Client: The target is the sulfur carrier protein ThiS from an unclassified Polaribacter: MMTIKVNNETQDISKNTTLQELVDFLKVKTNGIAIAINSNVVKRTDWSSKTLQQEDVVLIIKSTQGG

The starting antibody Fv, with VH and VL each numbered sequentially, is: VH: QVQLQQSGAELMNPGASVKISCKSTGYTFDGYLIEWVKQRPGHGLEWMGEILPAVGATNHNEKFKGKAIFTADASSNTAYMELSSLTSEDSAVYYCARTSNFDNYSIPYWGQGTLVTVSA VL: DVLMTQTPLSLPVSLGDQASISCRSSQTLLSIEGINALEWYLQKPGQSPKLLIYKGSERYSGVPDRVSGSGSGTDFTLKISRVEAEDLGVYYCFQDFTTTSTFGGGTKLEIK

Here is the predicted structure of the unmutated complex.
């Protein structure tokens, strides 16, 4: 198990969890969102290959224009 | 109408720094990525990096880490790129551009470009 | 970094010809959702780049039907069925699959 933050709230996850798996686990509605890890944007096509690390800071941002 | 208006041309001495502005209108500034692109005279387009103004998150082409700093000011709907330690290799047109949305990172909206010339 | 290789570097044509430009990436650009993160841009002299094609094959608004994109994964092609003067300029492919995006080197479409 490892600990990360998602929108400033602590989350415990399994080692080797990808960003896509985190999004699926949290049941985040994915249309129109952007995700940053440690102040770096992770593009949607990279979510399945981006492995989370201990103490990662994840920010999920929703666009108000949709899409 | 989405518009990106860049600051004017700059003539710079070697070793100086320059800050290029990119003012956005016609859309919700925090809802999109801003891309920065370099084009030296007679050369192709080179992706420098991007900023997500909503939270200030960035990505850099590794070549431009340490050279370019991206910032954004939501109160003025303006993104900035600062270039440091200028050399003749930094003489180029620099574009800012906006992505389509968070589901599609294509780049339909471009600023007019800012020419930076670094004297020899 | 994903390497984007365009061929040819220069493509001389006569007006009315078909033109075909190749872009090859060093890794797949096809997402697990089945979307190719590949775009095509045209830059005319003295102008900003203009988006033509996104997702490998989707025409952006206002792009004429004679301009088309095809391919998937690592091999992509831009075709212009009947070249007009407004089509002349430098074409760039662009990948936004990885966090670090990459332009191809460009292909200049010019009159013979």
């Amino acid at each position: 198990m490892m600990t990360i933050k998602v929108n400033n709230e602590t989350q415990d996850i399994s080692k080797n969890t990808t960003l896509q798996e985190l999004v699926d686990f949290l049941k985040v509605k994915t249309n129109g969102i952007a995700i940053a890890i440690n102040s770096n944007v992770v593009k949607r096509t990279d979510w399945s290959s981006k492995t989370l690390q201990q103490e990662d800071v994840v920010l999920i941002i929703k666009s108000t224009q949709g899409g | 109408q989405v518009q990106l208006q860049q600051s004017g041309a700059e003539l710079m001495n070697p070793g100086a720094s320059v800050k290029i502005s990119c003012k956005s209108t016609g859309y919700t500034f925090d809802g999109y990525l801003i891309e920065w692109v370099k084009q030296r005279p007679g050369h192709g387009l080179e992706w420098m990096g991007e900023i997500l103004p909503a939270v200030g998150a960035t990505n850099h082409n590794e070549k431009f880490k340490g050279k370019a700093i991206f910032t954004a000011d939501a109160s003025s709907n303006t993104a900035y790129m600062e270039l440091s330690s200028l050399t003749s290799e930094d003489s180029a047109v620099y574009y800012c551009a906006r992505t389509s949305n968070f589901d599609n990172y294509s780049i339909p909206y471009w600023g007019q470009g800012t020419l930076v010339t670094v004297s020899a | 970094d994903v390497l984007m290789t365009q061929t040819p570097l220069s493509l001389p044509v006569s007006l009315g010809d078909q033109a075909s430009i190749s872009c090859r990436s060093s890794q797949t650009l096809l997402s697990i959702e089945g979307i190719n993160a590949l775009e095509w841009y045209l830059q005319k002299p003295g102008q900003s780049p203009k988006l033509l094609i996104y997702k490998g094959s989707e025409r952006y608004s206002g792009v004429p039907d004679r301009v088309s994109g095809s391919g998937s994964g690592t091999d992509f092609t831009l075709k212009i069925s009947r070249v007009e003067a407004e089509d002349l300029g430098v074409y760039y492919c662009f990948q936004d699959f990885t966090t670090t995006s990459t332009f191809g080197g460009g292909t200049k479409l010019e009159i013979k």

Consultant: Every structure and binding outcome here is computed, and none is measured in an experiment.

Client: What does VH T58I do in CDR-H2?

Consultant: It is predicted to bind worse. VH T58 hydrogen-bonds through its backbone to target S39 and N40, while the candidate has no reliable pose. Isoleucine has the same backbone groups, so its hydrophobic side chain may disturb the pairing indirectly.

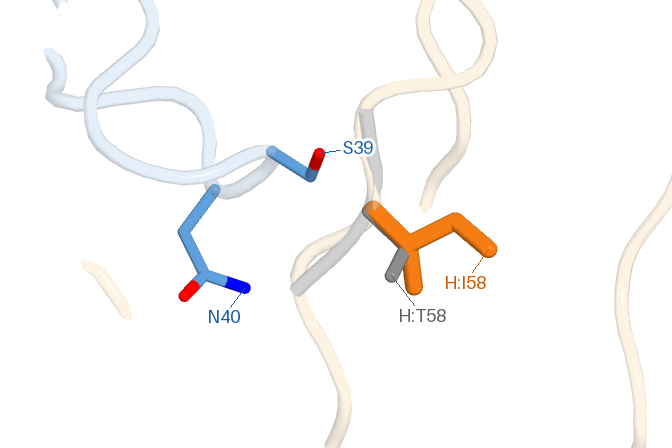
VH T58I beside target S39 and N40, with the old side chain gray, the new one orange and target residues blue. Each close-up shows one of several predicted models, with close polar atoms joined by dashes; some don't hold up in repeat predictions, and the text doesn't count them.

Client: And VL T99I, in CDR-L3?

Consultant: Predicted affinity decreases. The threonine hydrogen-bonds to target D46. The new contacts are uncertain, but a larger, nonpolar side chain plausibly makes a poor neighbor for that carboxylate.

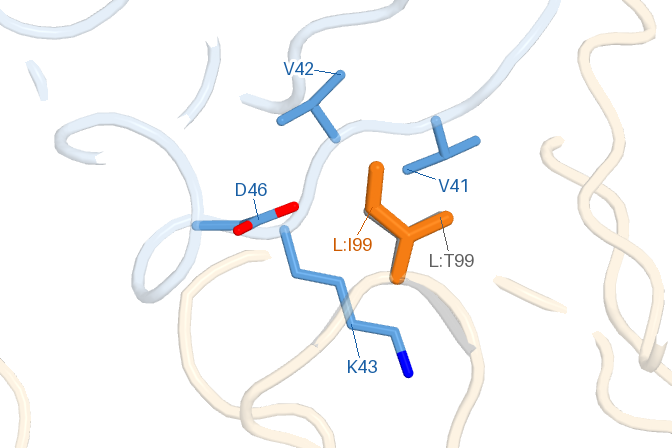
VL T99I laid onto the parent's pose, near target V41, K43 and D46.

Client: How does VH A57V fare in CDR-H2?

Consultant: It is computed to be unfavorable. The alanine's methyl rests against target S39 and N40. Valine cannot be placed with confidence, and its branches may need more room than this loop allows.

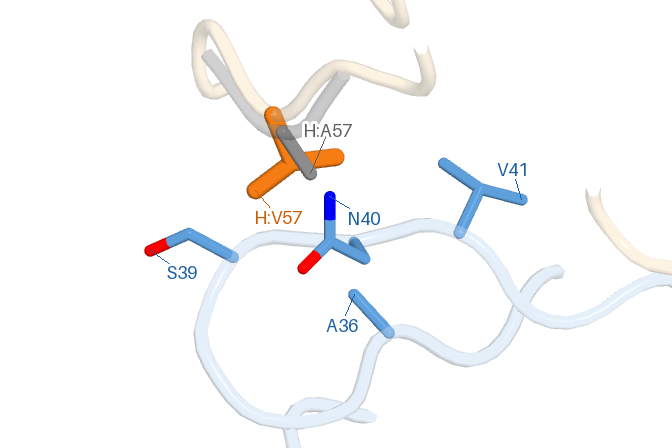
VH A57V with target A36, S39, N40 and V41.

Client: What about VH L52M in the same CDR?

Consultant: This candidate is predicted to bind worse. Leucine makes a hydrophobic contact with target V41, whereas methionine yields no dependable pose. Both are nonpolar, so leucine's shape or lower flexibility may matter.

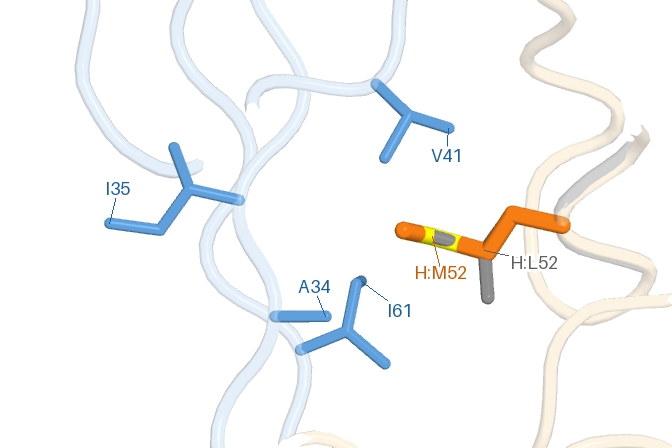
VH L52M with target A34, I35, V41 and I61.

Client: What happens with VH A57G?

Consultant: Predicted affinity falls, and the binding geometry becomes uncertain. Glycine removes the methyl that meets target S39 and N40, and may also loosen the binder's loop.

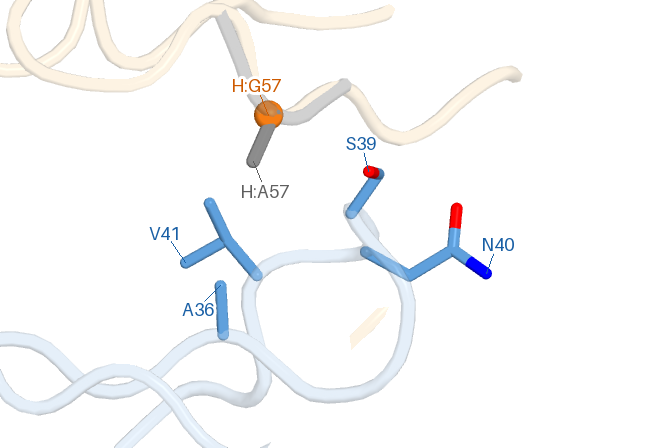
VH A57G near target S39, N40 and V41.

Client: And VH E50F, at the start of CDR-H2?

Consultant: The replacement is computed to be unfavorable. Glutamate forms a salt bridge with target K43, which an uncharged ring cannot do. That loss is a likely cause, although the new pose is unresolved.

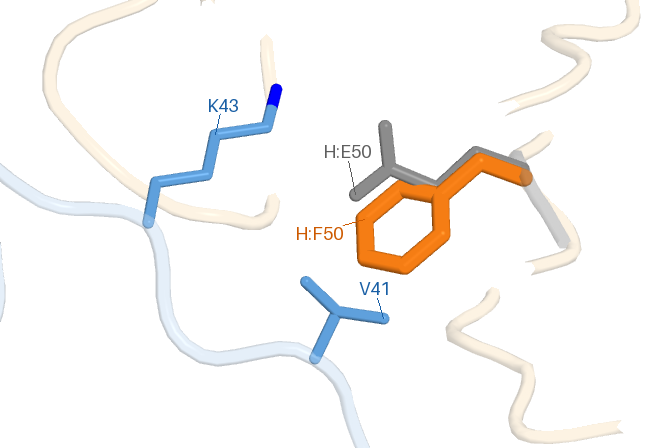
VH E50F overlaid on the parent's pose, with target V41 and K43.

Client: What comes of combining VH Y27Q/T28L/L52M with VL T98Y?

Consultant: Together they are predicted to bind worse. In the parent's CDR-H1, VH Y27 has no stable target contact and VH T28 grazes target T64, while VL T98 brushes target K43. The candidate has no trustworthy pose. VH L52M, already unfavorable alone, may contribute, but the others' effects cannot be separated.

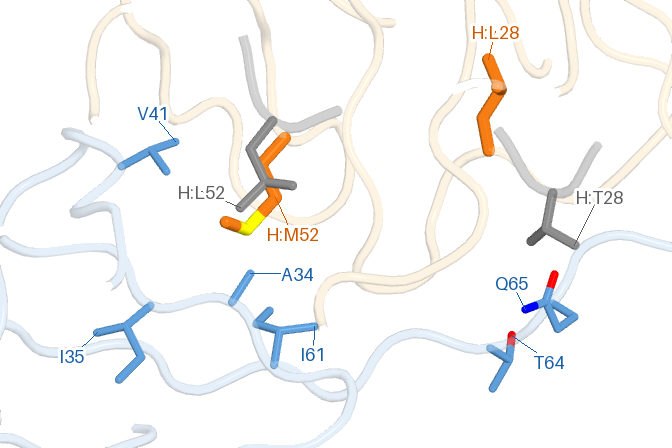
VH T28L/L52M with target A34, V41, I61, T64 and Q65.

Client: How about VH A57I?

Consultant: Predicted affinity decreases, with no clear placement on the target. As with valine, I suspect crowding where alanine fits against target S39 and N40.

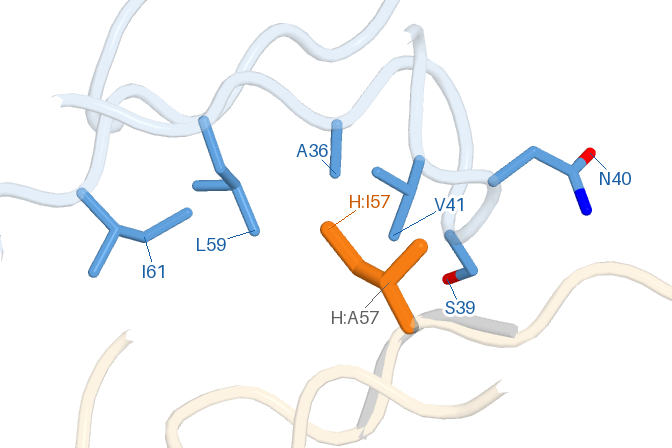
VH A57I laid onto the parent's pose, near target S39, N40, L59 and I61.

Client: In CDR-H3, what does VH F102M do?

Consultant: It is predicted to bind worse. The ring lies across target G32, I33, A34 and S63. Methionine's contacts are uncertain, and its flexible chain may hold this patch less firmly.

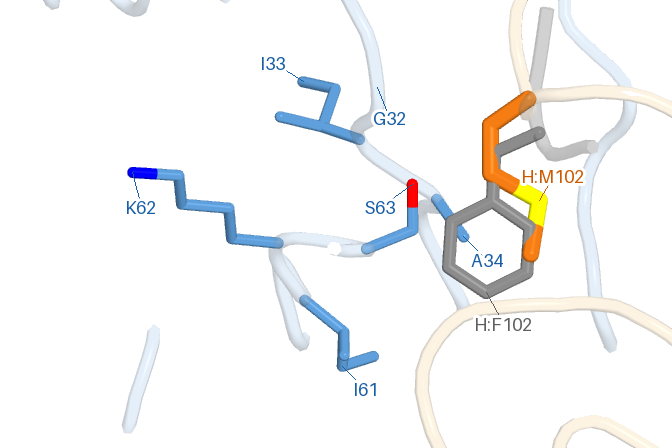
VH F102M with target G32, I33, A34 and S63.

Client: And VL D96H, in CDR-L3?

Consultant: Predicted affinity increases, and this candidate becomes the parent. Aspartate makes a backbone hydrogen bond to target T45, whereas histidine only grazes target K43 and T45. The contacts do not explain the gain.

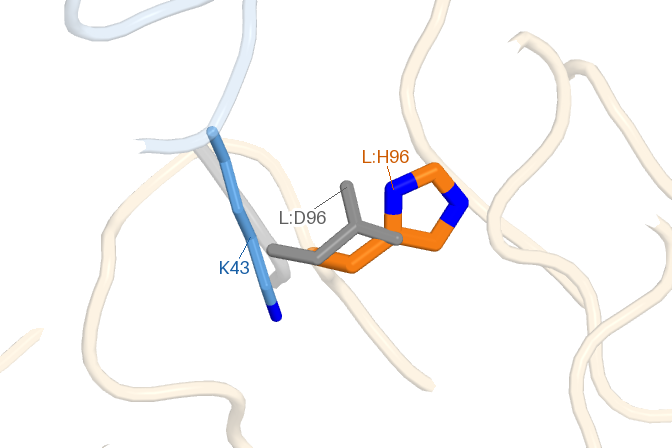
VL D96H beside target K43.

Client: What does VH G31L do in CDR-H1?

Consultant: Predicted affinity is essentially unchanged, so the parent stays. Leucine packs against target S63, which glycine scarcely reaches, but the added contact brings no evident benefit.

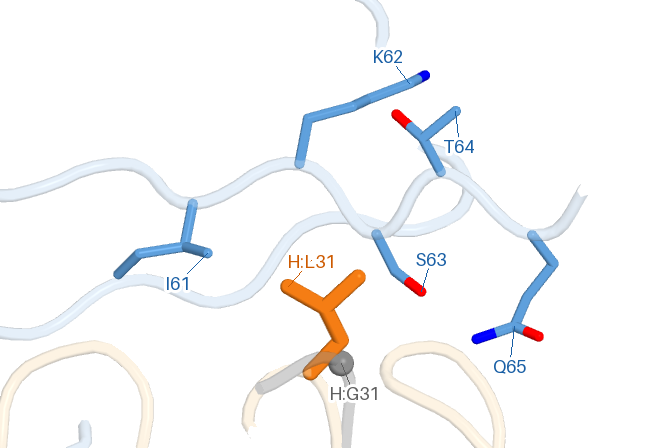
VH G31L alongside target I61 through Q65.

Client: How does VH A57H fare?

Consultant: It is computed to be strongly unfavorable, and no convincing pose emerges. The ring is probably too bulky beside target S39 and N40. With glycine, valine and isoleucine also losing, the position appears to suit alanine's size.

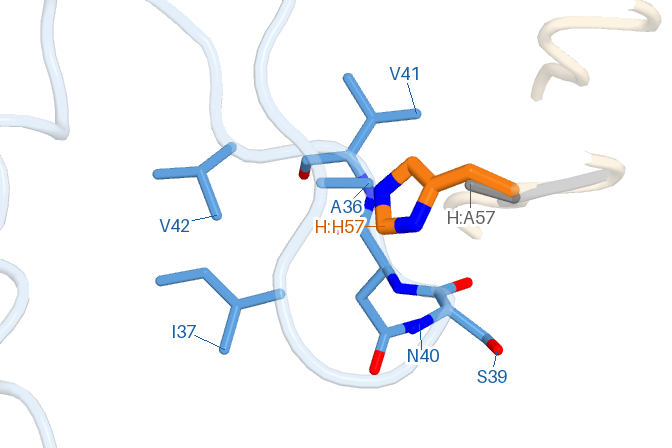
VH A57H overlaid on the parent's pose, near target S39, N40 and V41.

Client: What about VH Y105K in CDR-H3?

Consultant: That candidate is predicted to bind far worse. Tyrosine lies against target K43. The new arrangement is uncertain, but lysine removes the aromatic surface and could bring two positive charges together.

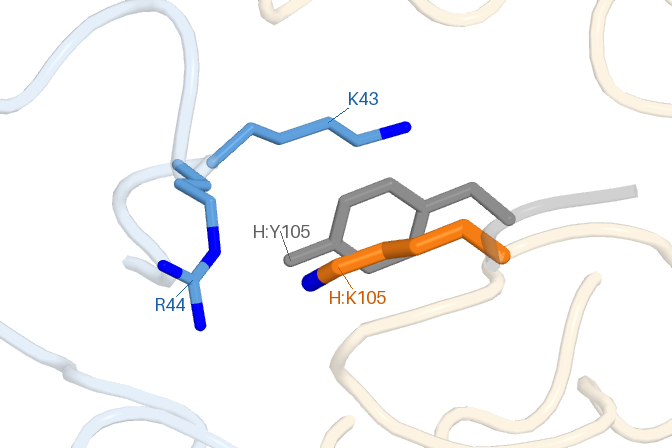
VH Y105K with target K43 and R44.

Client: And VH V55I/T58L/N104D with VL T98G?

Consultant: The set is computed to be unfavorable. In the parent, VH V55 meets target L59 and I61, and VH T58 bonds to target S39 and N40. VH N104 has no consistent partner, and VL T98 skims target K43, T45 and D46. No reliable pose shows what changes. VH T58L recalls the earlier hydrophobic replacement there, but no single change can be blamed.

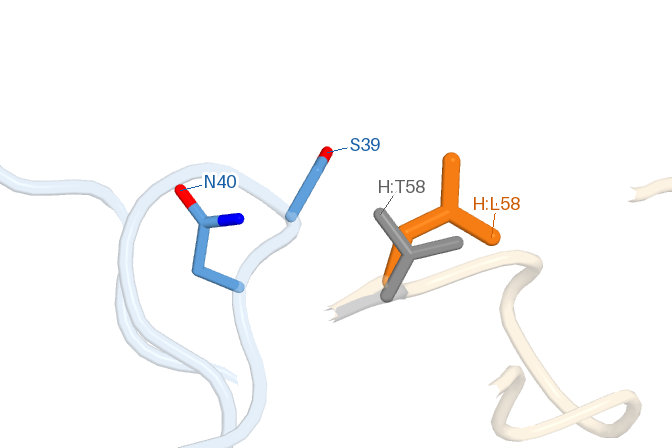
VH T58L beside target S39 and N40.

Client: What about VH G31L/V55I with VL F97M/T99S?

Consultant: This combination is predicted to bind far better, and all four replacements enter the parent. VH L31 adds packing against target S63, and VH I55 keeps the hydrophobic contact with target L59 and I61 using a larger side chain. VL M97 preserves phenylalanine's packing and backbone hydrogen bond with target T45. VL S99 gives up threonine's hydrogen bonding to target D46, only brushing that residue and V41.

Elsewhere, CDR-L1 engages: VL S31 rests on target T45, and VL E33 packs against target R44 and forms a salt bridge with it. VH A57 loses touch with target N40. The CDR-L1 contacts may underlie the gain, but the credit belongs to the group, since VH G31L alone is neutral and the others are never isolated.

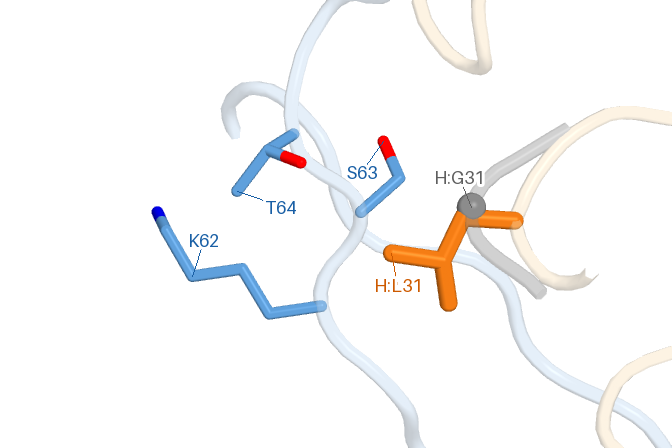
VH G31L with target K62, S63 and T64.

Client: What does VH T58Q do?

Consultant: It is computed to be about neutral and is not kept. Glutamine retains the backbone hydrogen bonds to target S39 and N40. A polar side chain may be better tolerated here than isoleucine or leucine, although the parents differ.

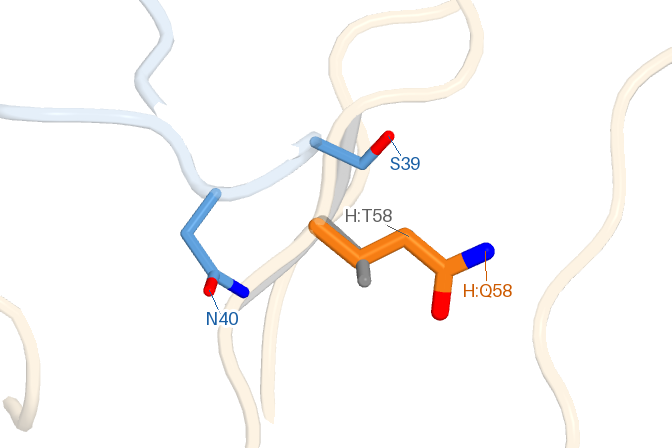
VH T58Q beside target S39 and N40.

Client: And VH F102V?

Consultant: Predicted affinity increases, making this the parent. Phenylalanine now contacts target G32 and S63, while valine sits against target G32, I33 and A34. VH F29 also gains packing with target Q65, and VH L52 with target A34. A compact, branched side chain may seat the binder more closely than either the ring or flexible methionine, though methionine's result comes from an earlier parent.

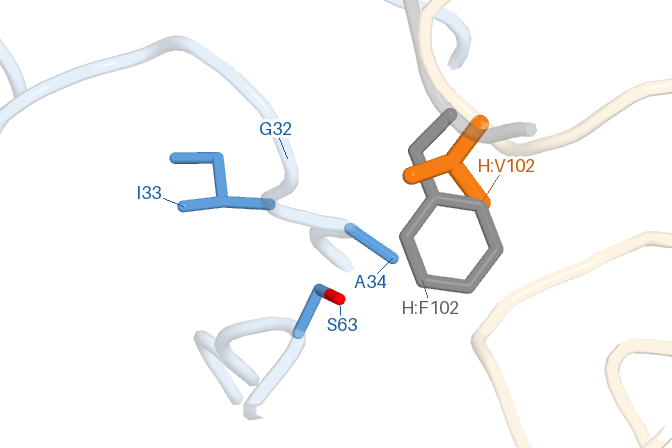
VH F102V with target G32, I33, A34 and S63.

Client: How does VH D30N/E50L with VL E33V/H96T fare?

Consultant: Predicted affinity decreases sharply. VH N30 keeps the hydrogen bond to target S63, and VL T96, like histidine, just skims target K43 and T45. However, VH L50 trades the salt bridge with target K43 for packing on target V41, and VL V33 loses both packing and the salt bridge with target R44.

VH T58 also loses a backbone bond to target V41, VL T98 swaps packing on target D46 for a backbone bond to target K43, and VH Y105 gains packing on target R44. The lost charge pairs are the likeliest cause, though the replacements are not separated.

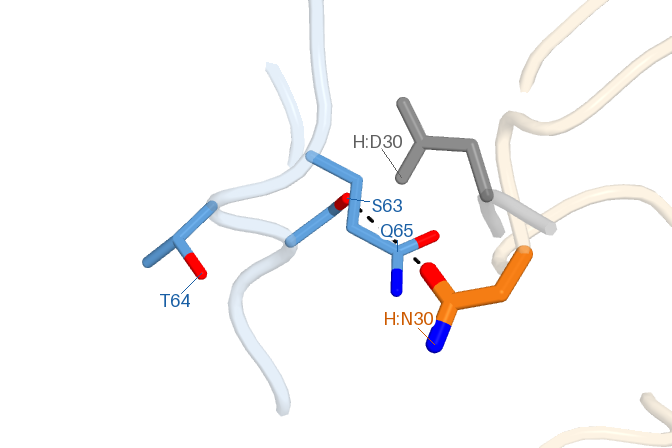
VH D30N with target S63, T64 and Q65.

Client: Which design comes out best overall?

Consultant: The one carrying VH G31L/V55I/F102V and VL D96H/F97M/T99S. It is predicted to bind far better than the start, with a confidently modelled interface. Its sequence is: VH: QVQLQQSGAELMNPGASVKISCKSTGYTFDLYLIEWVKQRPGHGLEWMGEILPAIGATNHNEKFKGKAIFTADASSNTAYMELSSLTSEDSAVYYCARTSNVDNYSIPYWGQGTLVTVSA VL: DVLMTQTPLSLPVSLGDQASISCRSSQTLLSIEGINALEWYLQKPGQSPKLLIYKGSERYSGVPDRVSGSGSGTDFTLKISRVEAEDLGVYYCFQHMTSTSTFGGGTKLEIK

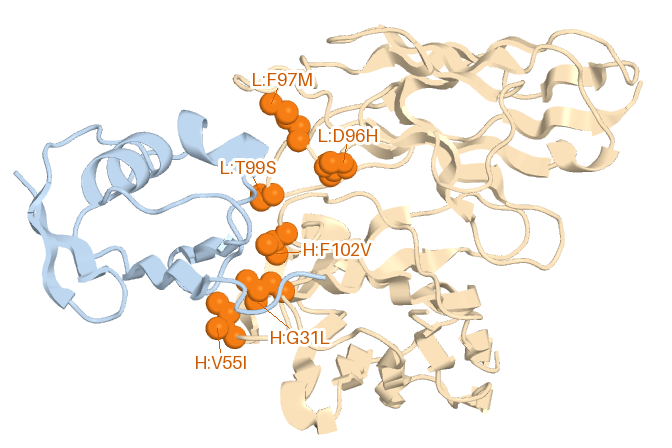
The final complex, with ThiS pale blue, the binder pale orange and side chains that differ from the start as orange spheres.

Client: So what does this target want from a binder?

Consultant: The predictions favor acidic partners for its basic pair, with VH E50 at target K43 and VL E33 at target R44. The aromatic VH Y105 supports them, lying against target K43 and hydrogen-bonding to the backbone of target R44.

They also favor aliphatic side chains on the nonpolar surface: VH L33 and L52 at target V41, VH I55 at target L59 and I61, and a compact VH V102 at target G32 through A34. VH T58 pairs its backbone with target S39 through V41 and tolerates glutamine, while neighboring VH A57 does best as alanine. In CDR-L3, VL H96 is favored on its own, whereas VL M97 and S99 are supported only together with VH L31 and I55.

The predictions argue against resizing VH A57, placing isoleucine at VH 58 or VL 99, using methionine at VH 52 or 102, putting lysine at VH 105, or replacing the salt-bridging glutamates with hydrophobic residues.